Replacements in an antibody Fv directed at an Algoriphagus cupin protein

The site on this cupin domain-containing protein from Algoriphagus posed a mixed chemical problem. Its strands exposed valine, isoleucine, leucine and tryptophan among glutamates and lysines, so a binder had to cover nonpolar surface while accommodating charges of both signs. All structures and binding effects described here were computed, and none was measured.

Target sequence: MHLNSNFTENKPLQTKKLFSPTEGSVITIKLEANAEMKEHTTKTPALLLGIVGEVVFENEKGIKEIICQGDYIEIEPDVKHWLLAKTDSNLILIK

Starting Fv: VH: EVQLVQSGAEVKKPGSSVKVSCKASGGDFSDLYINWVRQAPGQGLEWMGGIRVKYGTPNYAQKFQGRVTITADESTSTAYMELSSLRSEDTAVYFCARDDKPLLIIFDIWGQGTMVTVSS VL: QSVLTQPPSASGTPGLRVTISCSGSSSNIGRYTVNWYQHLPGTAPKLLIHSNNKRPSGVPDRFSGSKSGTSASLAISGLQSEDEADYYCAALINSRLDLVFGGGTKLTVL

Folding the sequences together gives this model.
Amino acid sequence: MHLNSNFTENKPLQTKKLFSPTEGSVITIKLEANAEMKEHTTKTPALLLGIVGEVVFENEKGIKEIICQGDYIEIEPDVKHWLLAKTDSNLILIK
Amino acid sequence: EVQLVQSGAEVKKPGSSVKVSCKASGGDFSDLYINWVRQAPGQGLEWMGGIRVKYGTPNYAQKFQGRVTITADESTSTAYMELSSLRSEDTAVYFCARDDKPLLIIFDIWGQGTMVTVSS
Amino acid sequence: QSVLTQPPSASGTPGLRVTISCSGSSSNIGRYTVNWYQHLPGTAPKLLIHSNNKRPSGVPDRFSGSKSGTSASLAISGLQSEDEADYYCAALINSRLDLVFGGGTKLTVL
């Protein structure tokens, strides 16, 4: 989902709460092209936000999505997932 | 070097199913993404779906959702595409292809193609 | 009809340059990279260009690709008789990795 899909009004300022973290951590992730974040789970819900580049997110439930600049995905707790960077990429993980 | 060798031509009746195999050699099968593309006579190329072998998770084109099943067998280094409820318009050459990692839509190695004819 | 629009045919003269267009939208070519395939009937397709403008090993440098906005282009310079083939663009159409080929362009070398 893209950040802009949260806004439907024509105003110079709009806000919407995107995610309520349970741990209060914000983590930066750097992946070089071809780099992989291997199979992983979290114990709490997390939000993954694309900043630069293209990264494929895939989980064991068959969710496959490409994350570009301004895209985000919520990561389900206790579900195995992994990342594959198509290009040099930067992401933010909020949990 | 990875090579993909497909099963031979098949003739099927409408309403039946076909299962095409794609055997990989020359590499680590678990690292492969295998995709399926078909071409009906006089038509263009059409992506059907693919599978990441390591995780066994298929992805299907919406047009084929519910009729296509894509699987992989690591013990035989073979991917399969099964198309059910066959119609005459499913007559086509079916190709398997490797998606070059990390680019998930780059088909750099192809099988030789399998002709499937659907006729009564 | 494909959501990626190509001219159904093109022609060129040996030694000259020909271009083949691929038109899409902001939801496909505008967001995702474009690949190009050459297809000689009776054989398997061959990857010519990936990631908009990159040539895999073994593809002659007379093949080049470009993308601008929601359109992509394949260019073939120094056109040769063996370049007579069908040419397809391909791109993702959404974030769920749904792939689409263009309708294809039959290139004739005169």

Residues were numbered sequentially along each chain. Each variant was compared with the parent, the best design up to that point.

Variant 1. Heavy-chain Y55T with light-chain L97P was predicted to impair binding. In the parent, the tyrosine lay against target Trp82, and the leucine against target Lys64 and Ile66. Threonine probably covered the indole poorly, and proline may have distorted its loop, but the variant could not be placed reliably on the target.

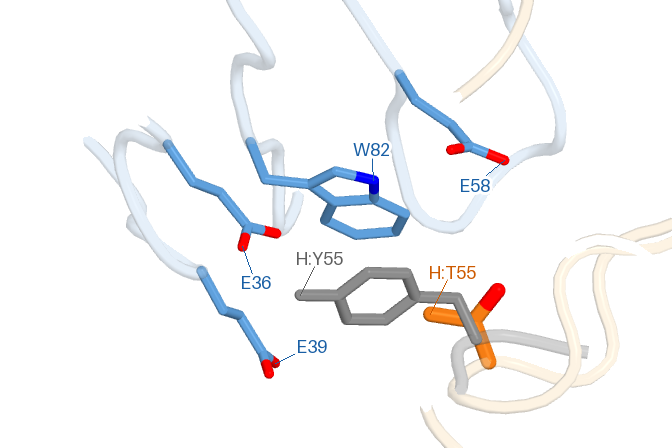
Heavy-chain Y55T overlaid on the parent's pose, with the old side chain gray, the new one orange, and target residues including Glu39 and Trp82 blue. Dashes in these pictures mark polar contacts in a single prediction; some don't hold up in repeat predictions, and the text doesn't count them.

Variant 2. Heavy-chain T57K and light-chain L92N were computed to be unfavorable together. The threonine had hydrogen-bonded to target Glu58, and the leucine had covered target Ile66. No dependable complex emerged; lysine may have been repelled by nearby target Lys64, while polar asparagine was probably a poor partner for isoleucine.

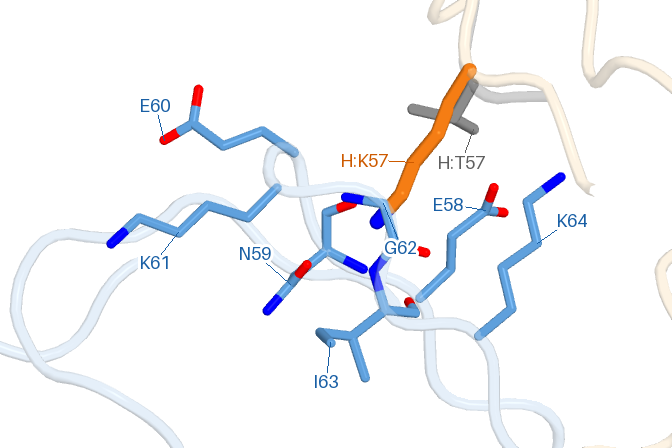
Heavy-chain T57K overlaid on the parent's pose, near target Glu58, Gly62 and Lys64.

Variant 3. Light-chain T33R and L97W were predicted to weaken binding. Arginine replaced a hydrogen-bond partner of target Lys86 with a like charge, and tryptophan added bulk where leucine had met target Lys64 and Ile66. Repulsion and crowding were plausible, although the pose was uncertain.

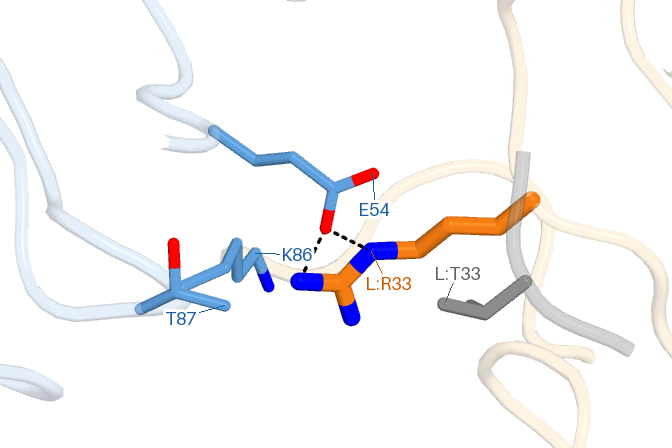
Light-chain T33R with target Glu54, Lys86 and Thr87.

Variant 4. Heavy-chain I105L and I106D, both in CDR-H3, were predicted to improve binding and were carried forward. Ile106 had made no persistent contact, whereas Asp106 formed a salt bridge with target Lys86. Ile105 had grazed that lysine, and Leu105 had no steady partner. The new charge pair was the likeliest explanation, though the replacements were not tested separately.

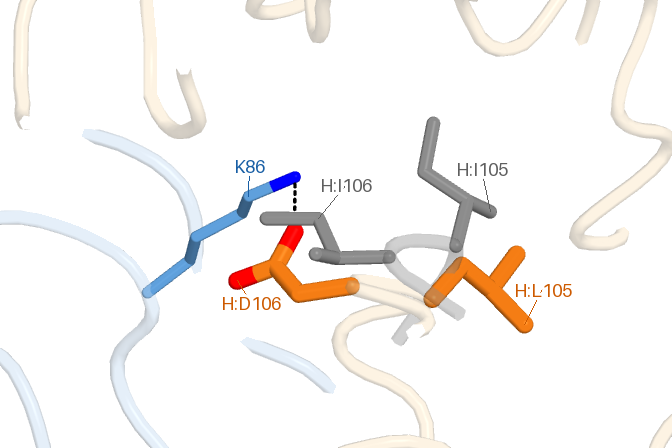
Heavy-chain I106D and I105L with target Lys86.

Variant 5. Combining heavy-chain P102I and L104W with light-chain T33Y was computed to be unfavorable. The leucine had rested on target Leu84 and Lys86, the proline had brushed Leu84, and the threonine had hydrogen-bonded to target Glu54 and Lys86. Three larger side chains may have overfilled this region, but their placement was unresolved.

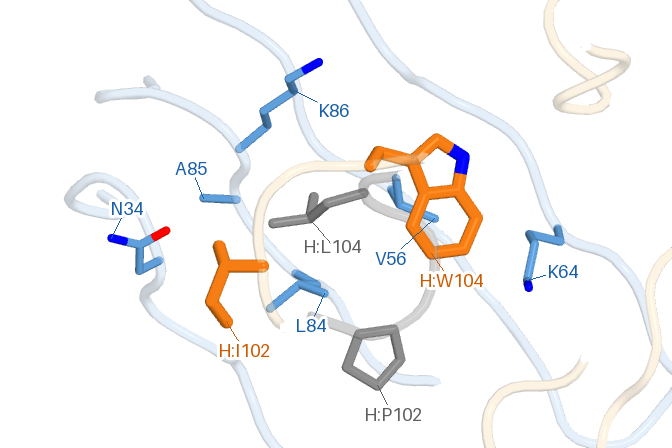
Heavy-chain L104W and P102I near target Val56, Leu84 and Lys86.

Variant 6. Heavy-chain T57G with light-chain R31L and S95G was predicted to impair binding severely. Leucine could not preserve the arginine's salt bridge to target Asp71. The threonine and serine had made backbone hydrogen bonds to target Lys64 and Ile66, respectively, and glycines may have loosened those loops. No reliable pose was available to check this.

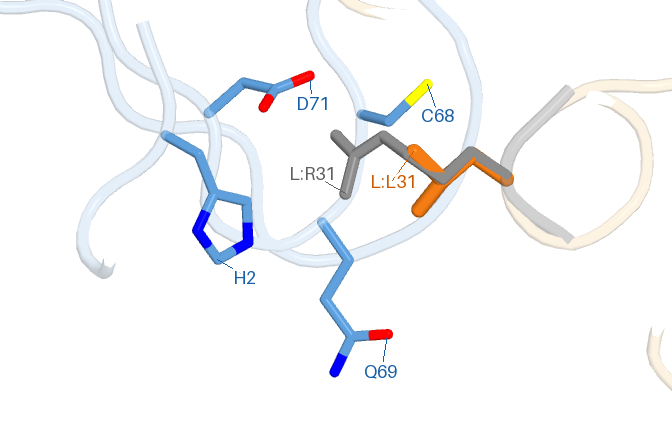
Light-chain R31L overlaid on the parent's pose, near target Cys68, Gln69 and Asp71.

Variant 7. Heavy-chain D106H and light-chain R31L were computed to be strongly unfavorable. The parent's aspartate and arginine had paired with target Lys86 and Asp71, respectively. Losing these complementary charges probably explained the result, although the binding geometry remained uncertain.

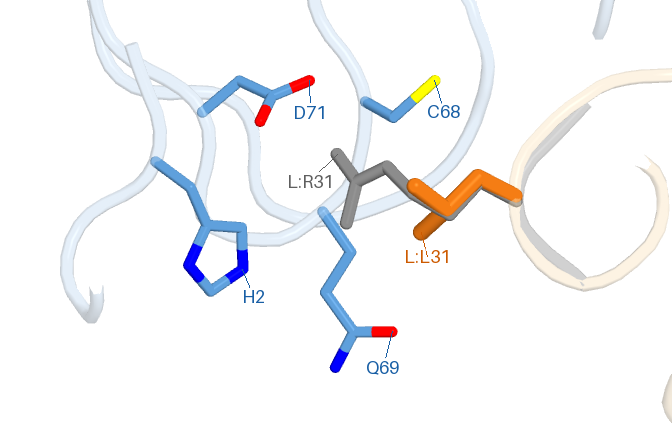
Light-chain R31L superimposed on the parent's pose, with target His2, Cys68, Gln69 and Asp71.

Variant 8. Heavy-chain N59R and D106N, together with light-chain L97I, were predicted to weaken binding. Neutral Asn106 could not maintain the salt bridge to target Lys86, and arginine added positive charge at a position bordering target Lys64. Isoleucine also reshaped a side chain that had touched target Lys64 and Glu65. Without a trustworthy pose, these remained only possible causes.

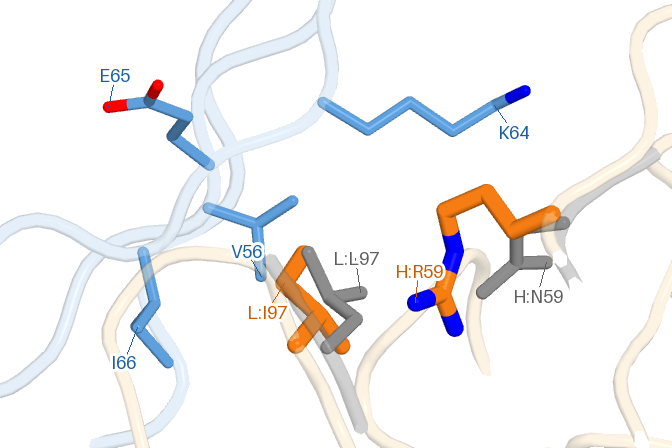
Light-chain L97I and heavy-chain N59R near target Lys64, Glu65 and Ile66.

Variant 9. The heavy-chain replacements Y33W, K54T and P102W were predicted to impair binding. Threonine removed the charge that had paired with target Glu39. The tryptophans replaced residues that only skimmed target Lys64 and Leu84, and may have been too large, though the complex was not confidently modelled.

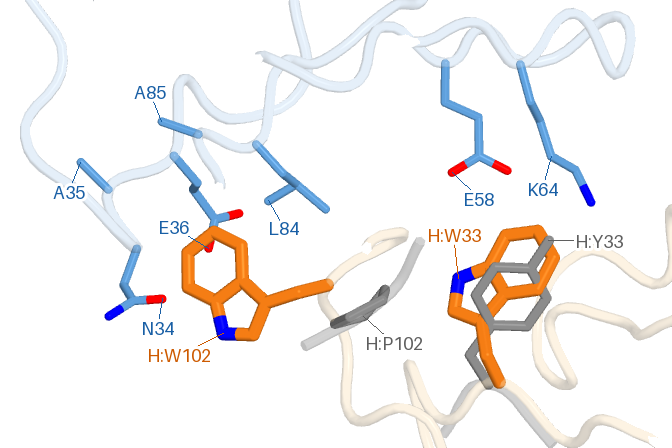
Heavy-chain P102W and Y33W near target Glu58, Lys64 and Leu84.

Variant 10. Heavy-chain D99E and L104P with light-chain L97A were predicted to strengthen binding greatly, and this variant became the parent. Glu99 formed a salt bridge with target Lys64, where aspartate had made no steady contact. Pro104 kept the backbone hydrogen bond to target Lys86 and shifted its packing from target Leu84 and Lys86 to Val56 and Ile66. Ala97 stayed against target Lys64 and met Ile66 in place of Glu65. The compact residues may have allowed the new charge pair to form, outweighing the lost hydrogen bonding between heavy-chain Thr57 and target Lys64.

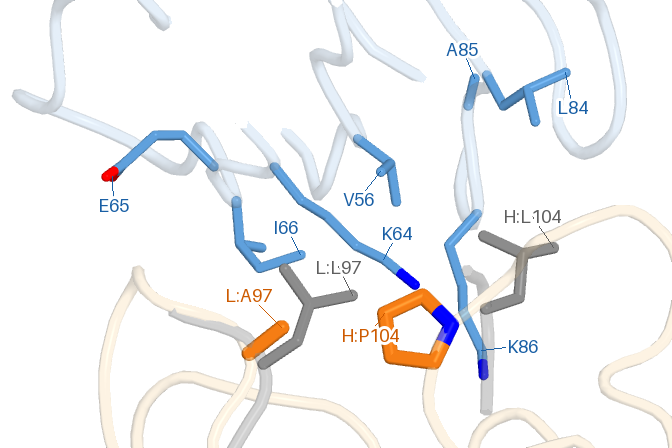
Heavy-chain L104P and light-chain L97A with target Val56, Lys64, Ile66 and Lys86.

Variant 11. Heavy-chain L32Y, P102S and L103N were computed to be favorable and were retained. Position 32 had no lasting target contact before or after. Pro102 and Leu103 had both leaned on target Leu84, whereas their polar successors only grazed target Asn34. Meanwhile, heavy-chain Lys101 settled against target Trp82 and Leu84, so the benefit may have come indirectly from a rearranged loop.

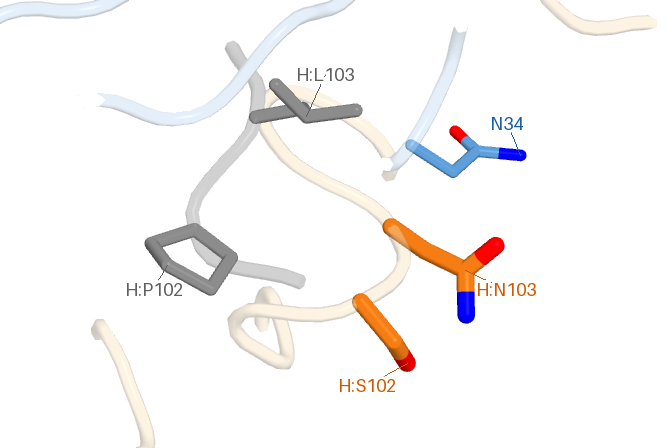
Heavy-chain L103N and P102S near target Asn34, with the parent overlaid on the variant's pose.

Variant 12. Heavy-chain Y55V with light-chain Y32L and T33V was predicted to weaken binding markedly. Tyr55 had hydrogen-bonded to target Glu39 and covered Glu60 and Trp82, while Tyr32 had spanned target Glu54, Ile66 and Cys68. Thr33 had hydrogen-bonded to that same Glu54. The pose was doubtful, but aliphatic side chains probably could not substitute for these rings and hydroxyls.

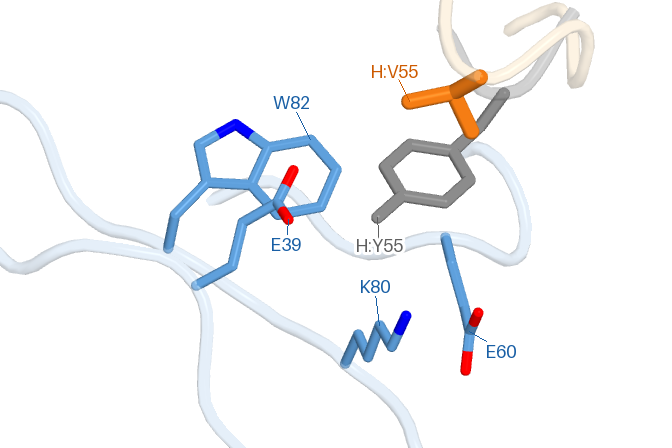
Heavy-chain Y55V with target Glu39, Glu60, Lys80 and Trp82.

Variant 13. Heavy-chain E99D with light-chain L92F and S95G was computed to be unfavorable. Asp99 still paired with target Lys64, Phe92 still touched target Ile66, and Gly95 kept the backbone hydrogen bond to that isoleucine. These preserved contacts did not explain the decline.

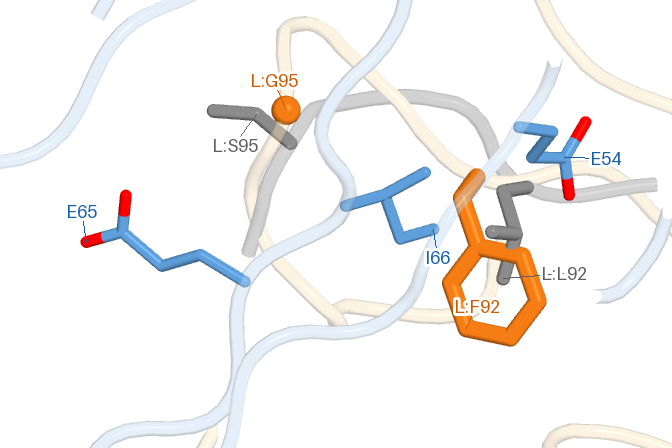
Light-chain S95G and L92F with target Glu54, Glu65 and Ile66.

Variant 14. Heavy-chain Y33R and light-chain N35S were predicted to impair binding greatly. The tyrosine had lain against target Lys64, and arginine brought a like charge close to it. Arg33 also paired with target Glu58, while heavy-chain Arg52 lost its own bridge there and heavy-chain Lys101 lost its bridge to target Glu36. Serine gave up only a marginal contact with target Lys86. The new salt bridge thus appeared to cost more than it contributed.

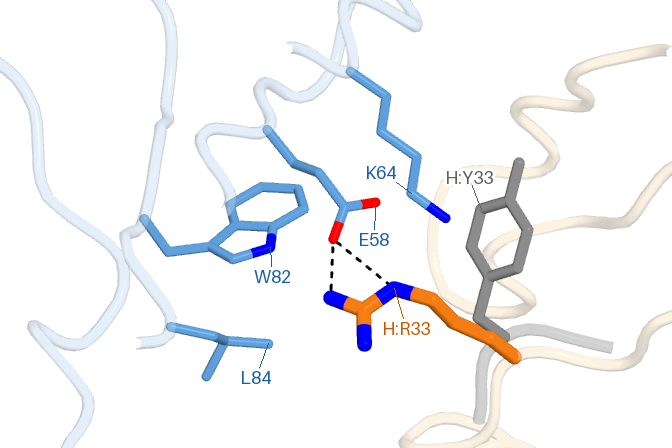
Heavy-chain Y33R with target Glu58, Lys64, Trp82 and Leu84.

Variant 15. Together, heavy-chain R52Y, Y55R and D106Q were computed to be highly unfavorable. They removed the charges paired with target Glu58 and Lys86, along with the tyrosine ring resting on target Trp82. Exchanging the arginine and tyrosine positions probably failed to restore their interactions, although no secure pose was obtained.

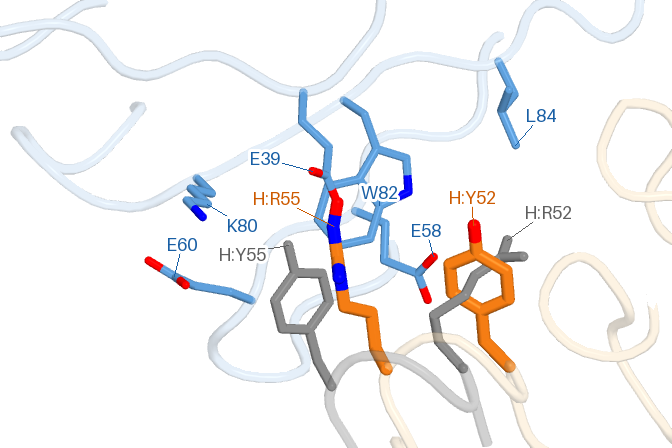
Heavy-chain Y55R and R52Y near target Glu39, Glu58 and Trp82.

Variant 16. Heavy-chain P104L and light-chain A97L restored the original leucines and were predicted to weaken binding sharply. Both gained contact with target Val56, and the backbone hydrogen bond to target Lys86 persisted, yet heavy-chain Glu99 lost its salt bridge to target Lys64. This suggested that the compact pair supported that bridge, without showing which member mattered more.

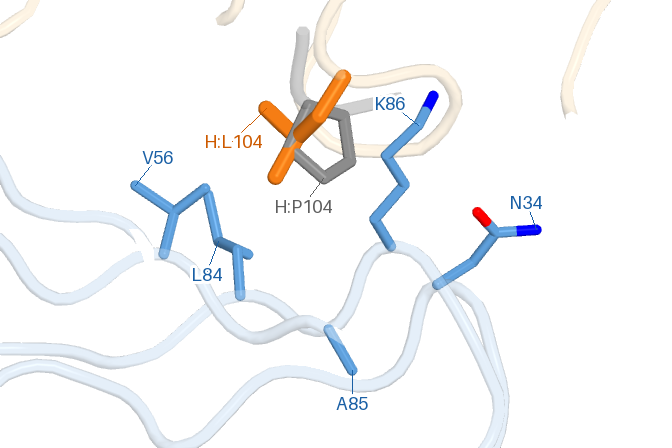
Heavy-chain P104L near target Val56, Leu84 and Lys86.

The best design was variant 11, which had a confidently modelled interface and was predicted to bind far better than the starting Fv. It carried heavy-chain L32Y, D99E, P102S, L103N, L104P, I105L and I106D, and light-chain L97A.

Final Fv: VH: EVQLVQSGAEVKKPGSSVKVSCKASGGDFSDYYINWVRQAPGQGLEWMGGIRVKYGTPNYAQKFQGRVTITADESTSTAYMELSSLRSEDTAVYFCAREDKSNPLDFDIWGQGTMVTVSS VL: QSVLTQPPSASGTPGLRVTISCSGSSSNIGRYTVNWYQHLPGTAPKLLIHSNNKRPSGVPDRFSGSKSGTSASLAISGLQSEDEADYYCAALINSRADLVFGGGTKLTVL

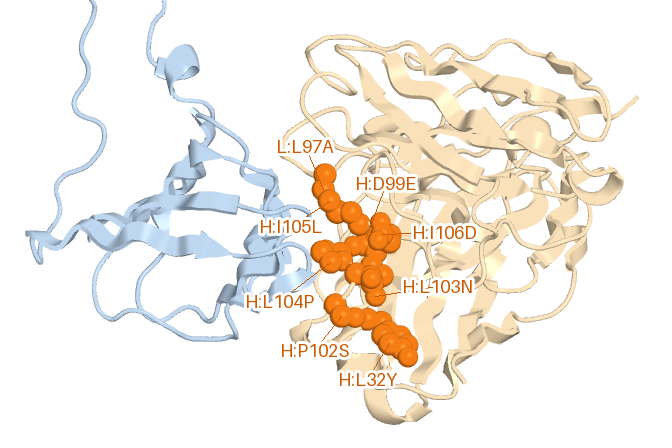
The final complex, with the target pale blue, the binder pale orange, and side chains that differ from the start as orange spheres.

Although replacements were always tested in groups, the predictions favored closely matched charges around a nonpolar patch. Heavy-chain Glu99 and Asp106 supplied acids for target Lys64 and Lys86. Heavy-chain Arg52, Lys54 and Lys101 and light-chain Arg31 supplied bases for target Glu58, Glu39, Glu36 and Asp71, respectively. Tyrosines at heavy-chain 55 and light-chain 32 covered target Trp82 and Ile66, with leucines at heavy-chain 105 and light-chain 92 also meeting Ile66. Light-chain Thr33 and Ser95 added hydrogen bonds. The predictions also favored compact residues at heavy-chain 104 and light-chain 97, and accommodated small polar ones at heavy-chain 102 and 103. They disfavored variants that neutralized paired charges, placed positive charge beside the target's lysines, removed the contacting tyrosines, or gained packing at the expense of a salt bridge.